A minibinder against a bacterial TIGR02265 family protein

The starting design is a minibinder of 66 residues that lays two helices and their connecting loop against a bacterial TIGR02265 family protein. All structures and outcomes here come from computer predictions assessed at the interface, not from measurement.

Target sequence: MNVKGTALAVLPIFIESKFGKEGLNKWLESLNTEAVALYQEANTIKLNQWYPLKESYLEPTAALCELFYDNDPKGAWEVGRFSADYALKGVYKAFVKMTSVSFFIKRASLLMTTYYQPSTMELKSSTYSQAVLHMTEFPEAHHLIESRIGGWIQRSLEIHGCKEVAVETTKSLADDDPHTEFILSWK

Starting design: MSKKKKKIKKEFDKAAEEHFDYLFKNMEKGLSGELPIDVDSKKVVKFLKKAQKMLARLIKLKKALQ

Computed backbone of the complex, before any changes:
């Protein structure tokens, strides 16, 4: 599978923001040679280019979880939350707040296919306080990727103005389920 | 809802879809709200001007639904 450079570029920004320059250097030292070459310089990653998911994204994410989060997938969740804050500023935030929650969730589920290839995300149901998303195609599914998607969804709904946002993964392609199921709820 | 408000709602939804597509297509190009702004970048200026115009349209339509 491939991932868009836009999703990669946020990783060093997140790490430096949370753990300082020393944390960033520690993470860079933990990476394989291909990933170091990608992340060493701020302008190396081309935002519109596709990169190998495993080597460029999954392994570097696992490394940050190991270094700073005791191997807990919540490290990827926090990257997802930070990524939403980073992406949904200025005119993006103003637009999101102008739309209904159901409109935003439906359109944002389609957005996933612009970051992961091949991938498919479907809005299965939506109410005033809950939504169900299915990830039905993701050949290299992994709990860290699902955690990052969950964190992005949670923060994006908070930015929209939803309160007490919860995102629960109840089925997972990484656990050999037929799809990954995210249950979104808010007040 | 009145026939007039139903028409405005449909127009709002279409404008919102067009605005979403424009914003998030340009996100791939790194034109998010956190870009280091090159003040001489014609691409950044063009994006922001069009995004602001589309948002103003949505605000006007939303007010008409109230």
């Amino acid at each position: 599978m491939n991932v868009k450079g836009t999703a990669l570029a946020v990783l060093p920004i997140f790490i430096e923001s949370k753990f300082g320059k020393e944390g960033l250097n520690k993470w860079l030292e933990s990476l394989n040679t291909e990933a170091v070459a990608l992340y060493q310089e701020a302008n190396t990653i081309k935002l519109n280019q596709w990169y190998p998911l495993k080597e460029s994204y999954l392994e570097p994410t696992a490394a940050l979880c190991e270094l700073f989060y005791d191997n807990d997938p919540k490290g990827a969740w926090e990257v997802g939350r930070f990524s939403a804050d980073y992406a949904l500023k200025g005119v993006y935030k103003a637009f999101v707040k102008m739309t209904s929650v159901s409109f935003f969730i439906k359109r944002a589920s389609l957005l996933m296919t612009t970051y992961y290839q091949p991938s498919t995300m479907e809005l299965k149901s939506s109410t005033y306080s809950q939504a169900v998303l299915h990830m039905t195609e993701f050949p290299e599914a992994h709990h860290l990727i699902e955690s990052r998607i969950g964190g992005w969804i949670q923060r994006s709904l908070e930015i929209h103005g939803c309160k007490e946002v919860a995102v629960e993964t109840t089925k997972s392609l990484a656990d050999d389920d037929p799809h990954t199921e995210f249950i979104l709820s808010w007040k | 809802m009145s026939k007039k408000k139903k028409k405005i709602k449909k127009e709002f939804d279409k404008a919102a879809e067009e605005h979403f597509d424009y914003l998030f297509k340009n996100m791939e190009k790194g034109l998010s709200g956190e870009l280091p702004i090159d003040v001489d970048s014609k691409k950044v200026v063009k994006f922001l001007k069009k995004a602001q115009k589309m948002l103003a349209r949505l605000i006007k339509l939303k007010k008409a639904l109230q």

On the binder's first helix, Phe20, Leu23, Phe24 and Met27 cover a largely hydrophobic patch that includes target Tyr92, Phe95, Phe103 and Leu111. The second helix rests on target Val91, Ala94, Phe95 and Met98. Binder Asp21, Glu28 and Glu34 form salt bridges with target Arg107, Lys4 and Lys89, respectively.

What happens with K62E, a charge reversal late in the second helix?

Result: It is predicted to be harmful. Lysine lay against target Met98, whereas the variant has no reliable pose. Glutamate's shorter hydrocarbon stem may suit that methionine less well.

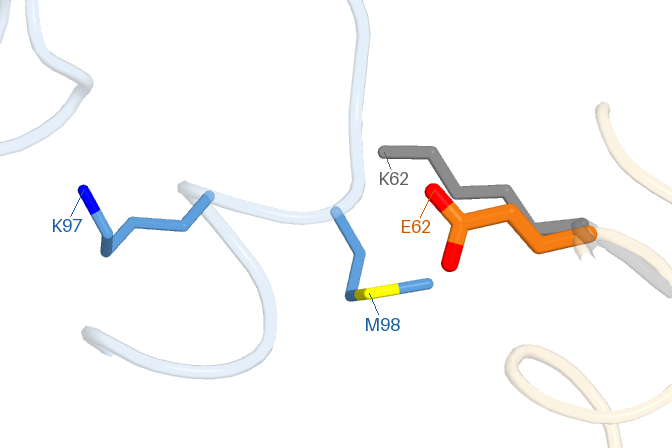
K62E overlaid on the earlier pose, with the old side chain gray, the new one orange, and target Lys97 and Met98 blue. These views use one predicted model apiece and draw its polar contacts as dashes; the text follows the consensus of the predictions, so the two can differ.

How does F20D, in the first helix, fare?

Result: The prediction is that it is harmful. The ring touched target Phe95, Phe103 and Arg107, and without it the binder cannot be placed confidently. A small, charged side chain probably covers this aromatic patch poorly.

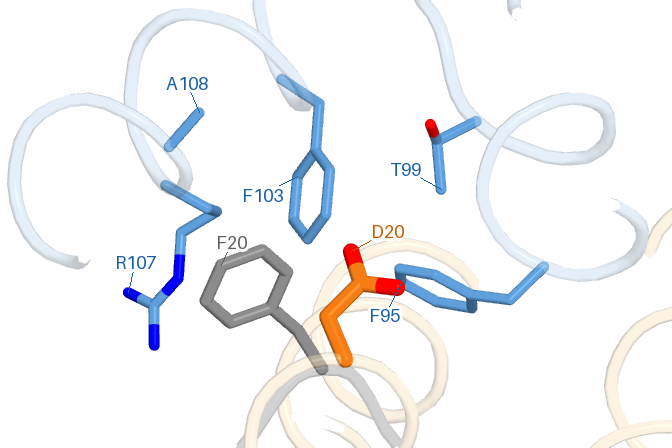
F20D overlaid on the earlier pose, near target Phe95, Phe103 and Arg107.

What about E17I+F20W, both in the first helix?

Result: This pair is predicted to be harmful. Both original residues touched target Phe103, and the new pose is uncertain. Tryptophan's bulk or the missing acid could be responsible.

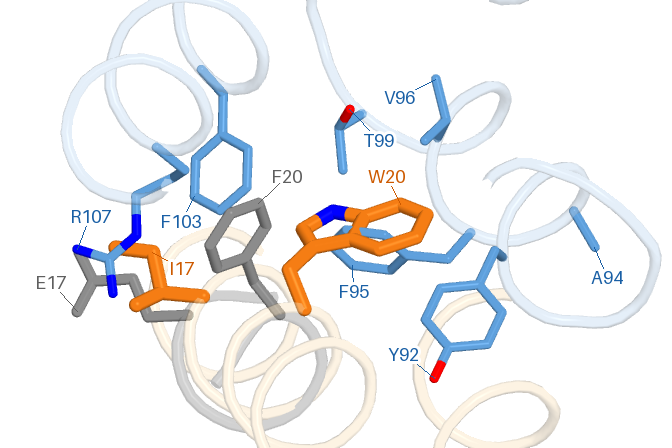
E17I+F20W overlaid on the earlier pose, near target Phe95, Phe103 and Arg107.

Does shortening a first-helix acid with E28D matter?

Result: It is predicted to be helpful and is carried forward. Glutamate reached target Lys4 and Thr114, while aspartate sits against target Leu47 and Asn48, perhaps a better fit for its length. Binder Glu17 also takes over from Asp21 in pairing with target Arg107.

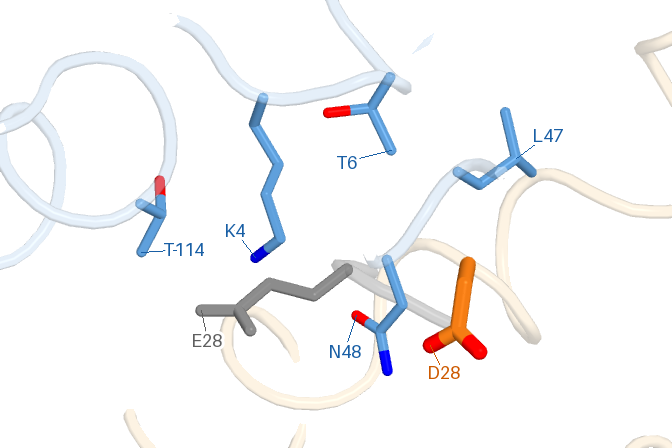
E28D with target Lys4, Leu47, Asn48 and Thr114.

What if F24D puts an acid one turn earlier?

Result: Against the best design so far, it is predicted to be very harmful. Phenylalanine contacted target Leu88, Tyr92 and Leu111, and no dependable pose emerges without it. In this sequence, nothing appears to make up for the lost packing.

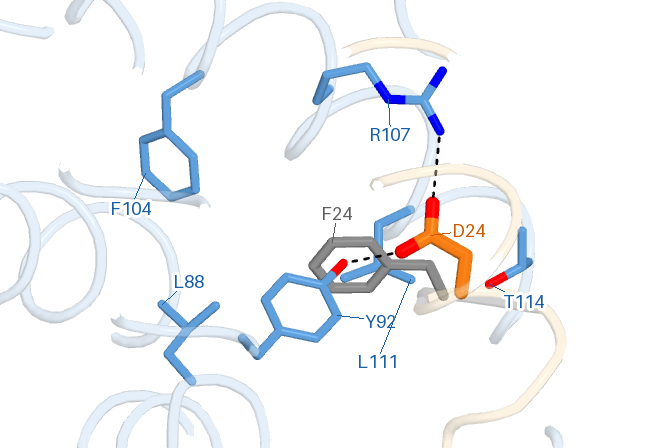
F24D with target Leu88, Tyr92, Arg107 and Leu111.

How does F20L+L58I, one substitution in each helix, turn out?

Result: The predicted effect is very harmful. Binder Phe20 lay among target Phe95, Phe103, Phe104, Arg107 and Leu110, and binder Leu58 met target Phe95. The variant's pose is unreliable. Losing the broad ring is a plausible cause, but neither substitution is isolated.

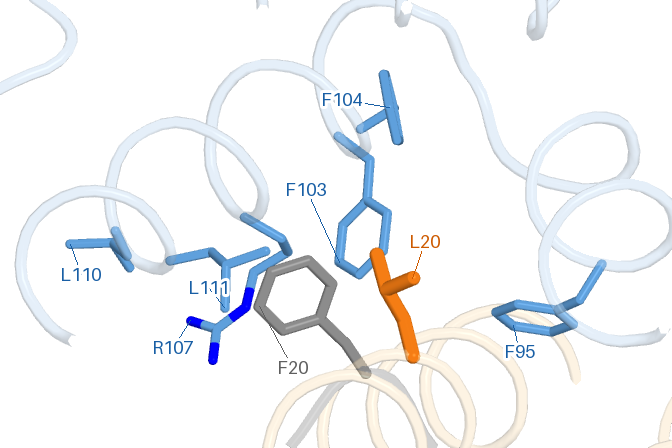
F20L with target Phe95, Phe103, Phe104 and Arg107.

What comes of removing a first-helix side chain with H19G?

Result: This substitution is predicted to be helpful, and it stays. Glycine only grazes target Phe95, where histidine rested. Elsewhere, binder Asp13 gains target Phe103, binder Phe20 trades target Phe95 for Val96, and binder Asp21 regains the bridge to target Arg107 from binder Glu17. The helix may be settling differently.

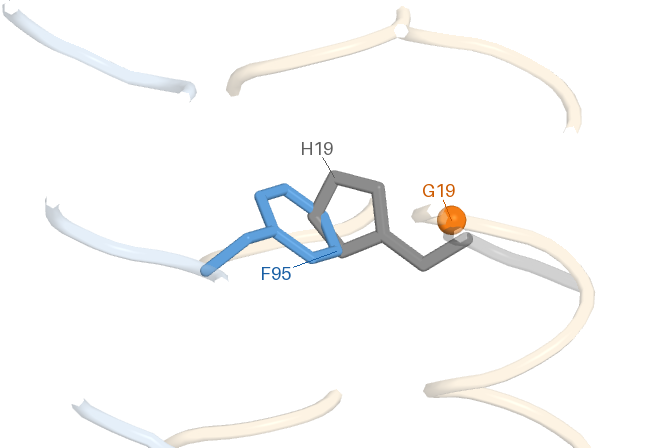
H19G beside target Phe95.

What does E17D do on the same helix?

Result: It is predicted to be harmless, with no real gain, and is not kept. Glutamate leaned on target Phe103 and Arg107. Aspartate keeps the former and forms a salt bridge with the latter, but binder Asp21 loses its own, so the changes may cancel.

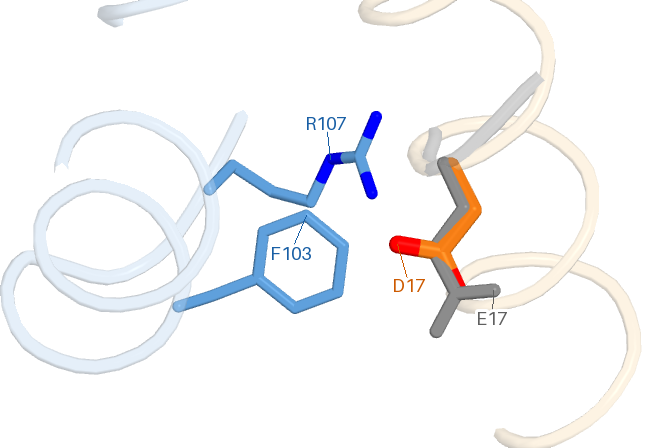
E17D with target Phe103 and Arg107.

And N26D, which adds an acid to the first helix?

Result: Here the prediction is harmful. Both side chains scarcely reach target Tyr92, so local contacts do not explain it. Farther away, binder Asp13 leaves target Phe103 and binder Phe20 changes partners.

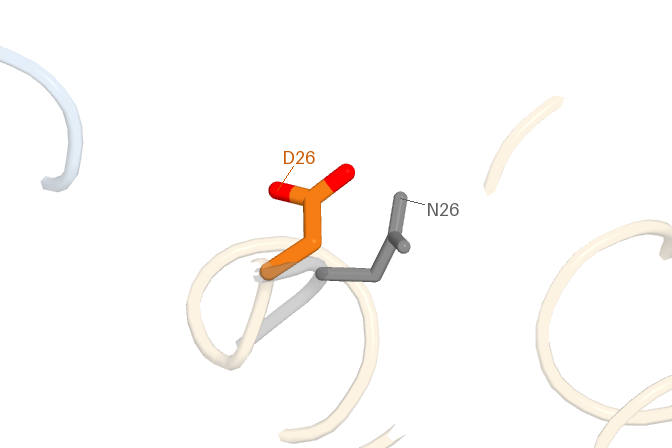
N26D, with no target residue near enough to draw.

Does L35M, in the loop, make a difference?

Result: It is predicted to be harmless but no better, so leucine remains. Methionine keeps leucine's contacts with target Ile13, Leu47 and Tyr86, adding target Ala9 and Val10 and a backbone hydrogen bond to that tyrosine. Extra contacts need not improve a design.

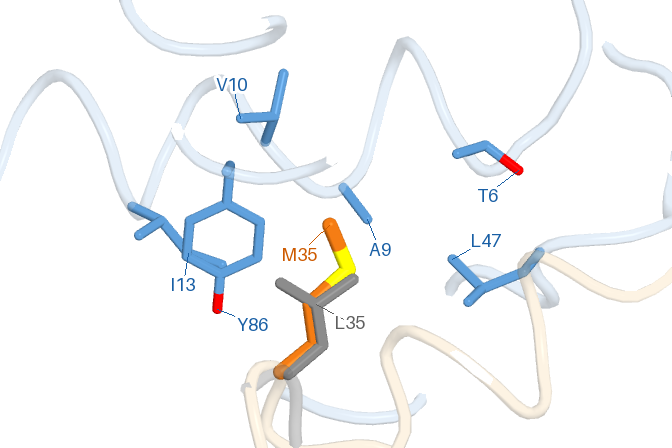
L35M with target Ala9, Val10, Ile13, Leu47 and Tyr86.

What of I59L, in the second helix?

Result: The swap is predicted to be neutral and is set aside. Both isomers lie against target Met98, which seems indifferent to where they branch.

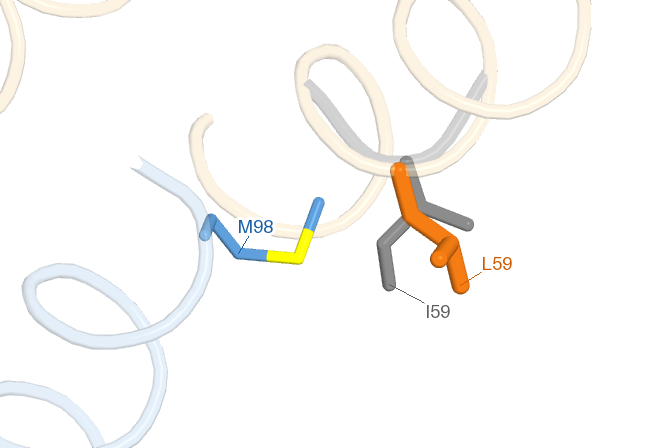
I59L beside target Met98.

How does the binder take L23P+I59M, which alters both helices?

Result: Together they are predicted to be very harmful. Proline retains target Tyr92 and Phe95 but loses leucine's contact with target Val91 and its backbone hydrogen bond to the tyrosine. Methionine still meets target Met98. Proline's tendency to disrupt helices is the likelier cause, though it is not tested alone.

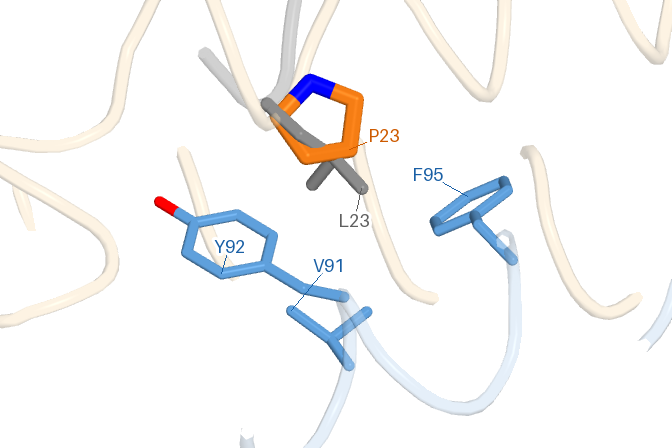
L23P with target Val91, Tyr92 and Phe95.

What happens when two earlier substitutions meet in E17D+F24D?

Result: The combination is predicted to be helpful and becomes the best design so far. Both aspartates form salt bridges with target Arg107. Binder Asp24 gives up the ring's contact with target Leu88, keeps target Leu111 and hydrogen-bonds to target Tyr92. Polar bonds apparently can replace the ring here. Since F24D alone was tried before H19G, the reversal may depend on binder Asp17, Gly19 or both.

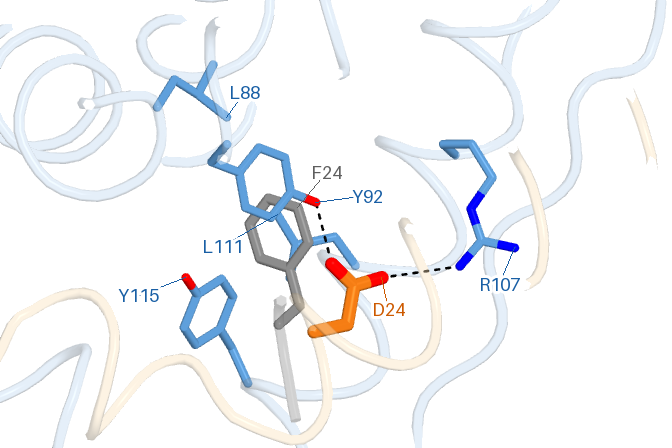
F24D with target Tyr92, Arg107, Leu111 and Tyr115.

Where does D24N+L31A, in the first helix, lead?

Result: A strongly harmful effect is predicted. Asparagine keeps the hydrogen bond to target Tyr92 but cannot form a salt bridge with target Arg107, and binder Asp21 loses its bridge too. Alanine exchanges leucine's packing against target Tyr86 for a backbone hydrogen bond with target Tyr92. Lost charge and lost bulk could both contribute.

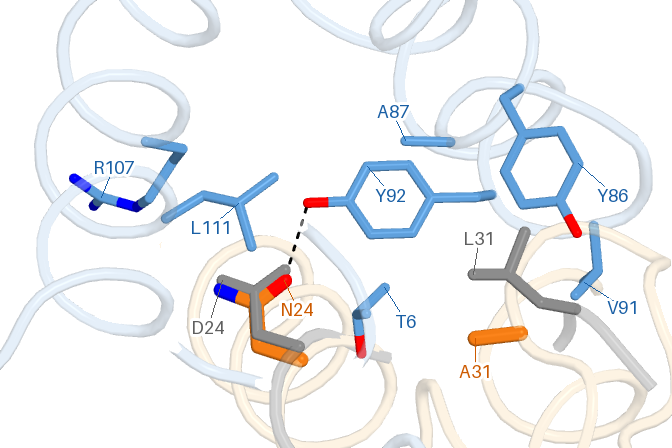
D24N+L31A with target Tyr86, Tyr92, Arg107 and Leu111.

What about G30V+D38N, in the first helix and the loop, respectively?

Result: The pair is predicted to be helpful, and both are kept. Valine reaches target Tyr92, where glycine had no steady partner, while position 38 only brushes target Asn43 either way. Binder Asp17 also gains a salt bridge with target Lys106. Valine's packing is a plausible explanation, but the two effects cannot be separated.

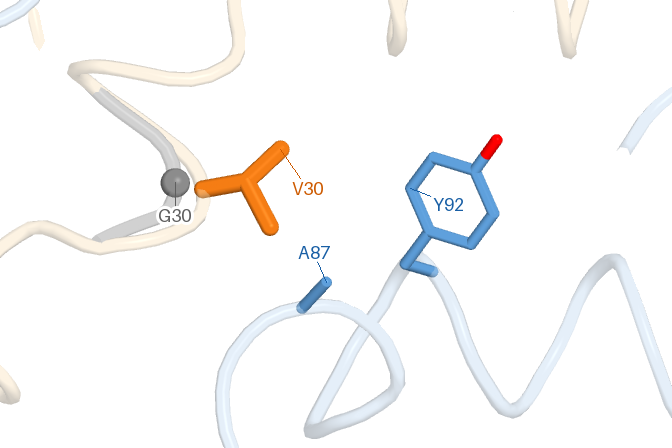
G30V with target Ala87 and Tyr92.

How does F12L+L58M, spanning the two helices, compare?

Result: This variant is predicted to be harmful. Leucine at 12 loses the ring's contact with target Met98, while methionine at 58 keeps target Phe95 and adds Met98. Binder Lys62 also loses its hydrogen bond to the backbone of target Met98. The new packing may not repay these losses.

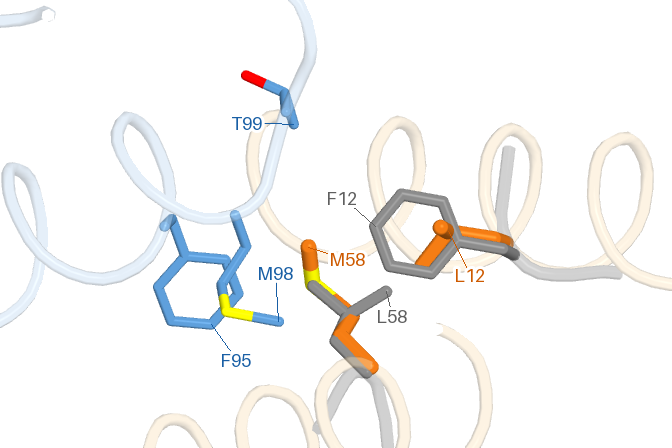
F12L+L58M with target Phe95, Met98 and Thr99.

The best design overall carries E17D+H19G+F24D+E28D+G30V+D38N. It is predicted to be far better than the start, with a confidently modelled interface.

Final design: MSKKKKKIKKEFDKAADEGFDYLDKNMDKVLSGELPINVDSKKVVKFLKKAQKMLARLIKLKKALQ

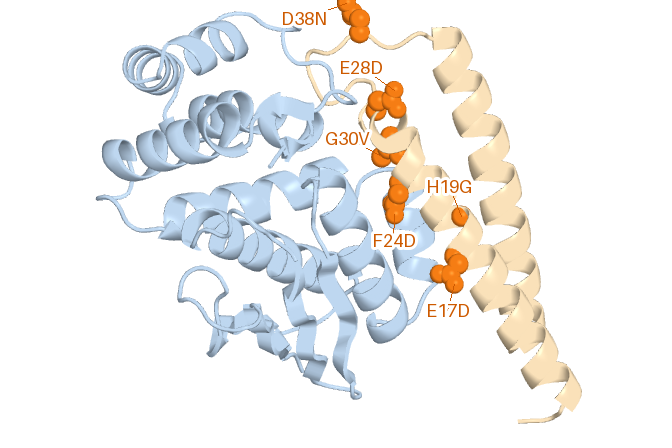
The final complex, with the target pale blue, the binder pale orange and the side chains that differ from the start as orange spheres.

What, then, does this target want? The predictions favor hydrophobic cover for target Tyr92, Phe95 and Phe103, supplied by binder Phe20, Leu23, Met27, Val30 and Leu58. Binder Phe12, Ile59 and Lys62 surround target Met98, and binder Leu31 and Leu35 cover target Leu47 and Tyr86. Positions 35 and 59 each tolerate a similar hydrophobic residue.

They also favor aspartates at binder positions 17, 21 and 24 around target Arg107, although the one at 24 succeeds only in designs that also have binder Asp17 and Gly19. Aspartate is preferred to glutamate at 28, and glycine to histidine at 19. They argue against replacing binder Phe20 or placing acids at 26 and 62 and, on the evidence of paired substitutions only, against proline at 23, smaller side chains at 12 and 31, and neutralizing the acid at 24.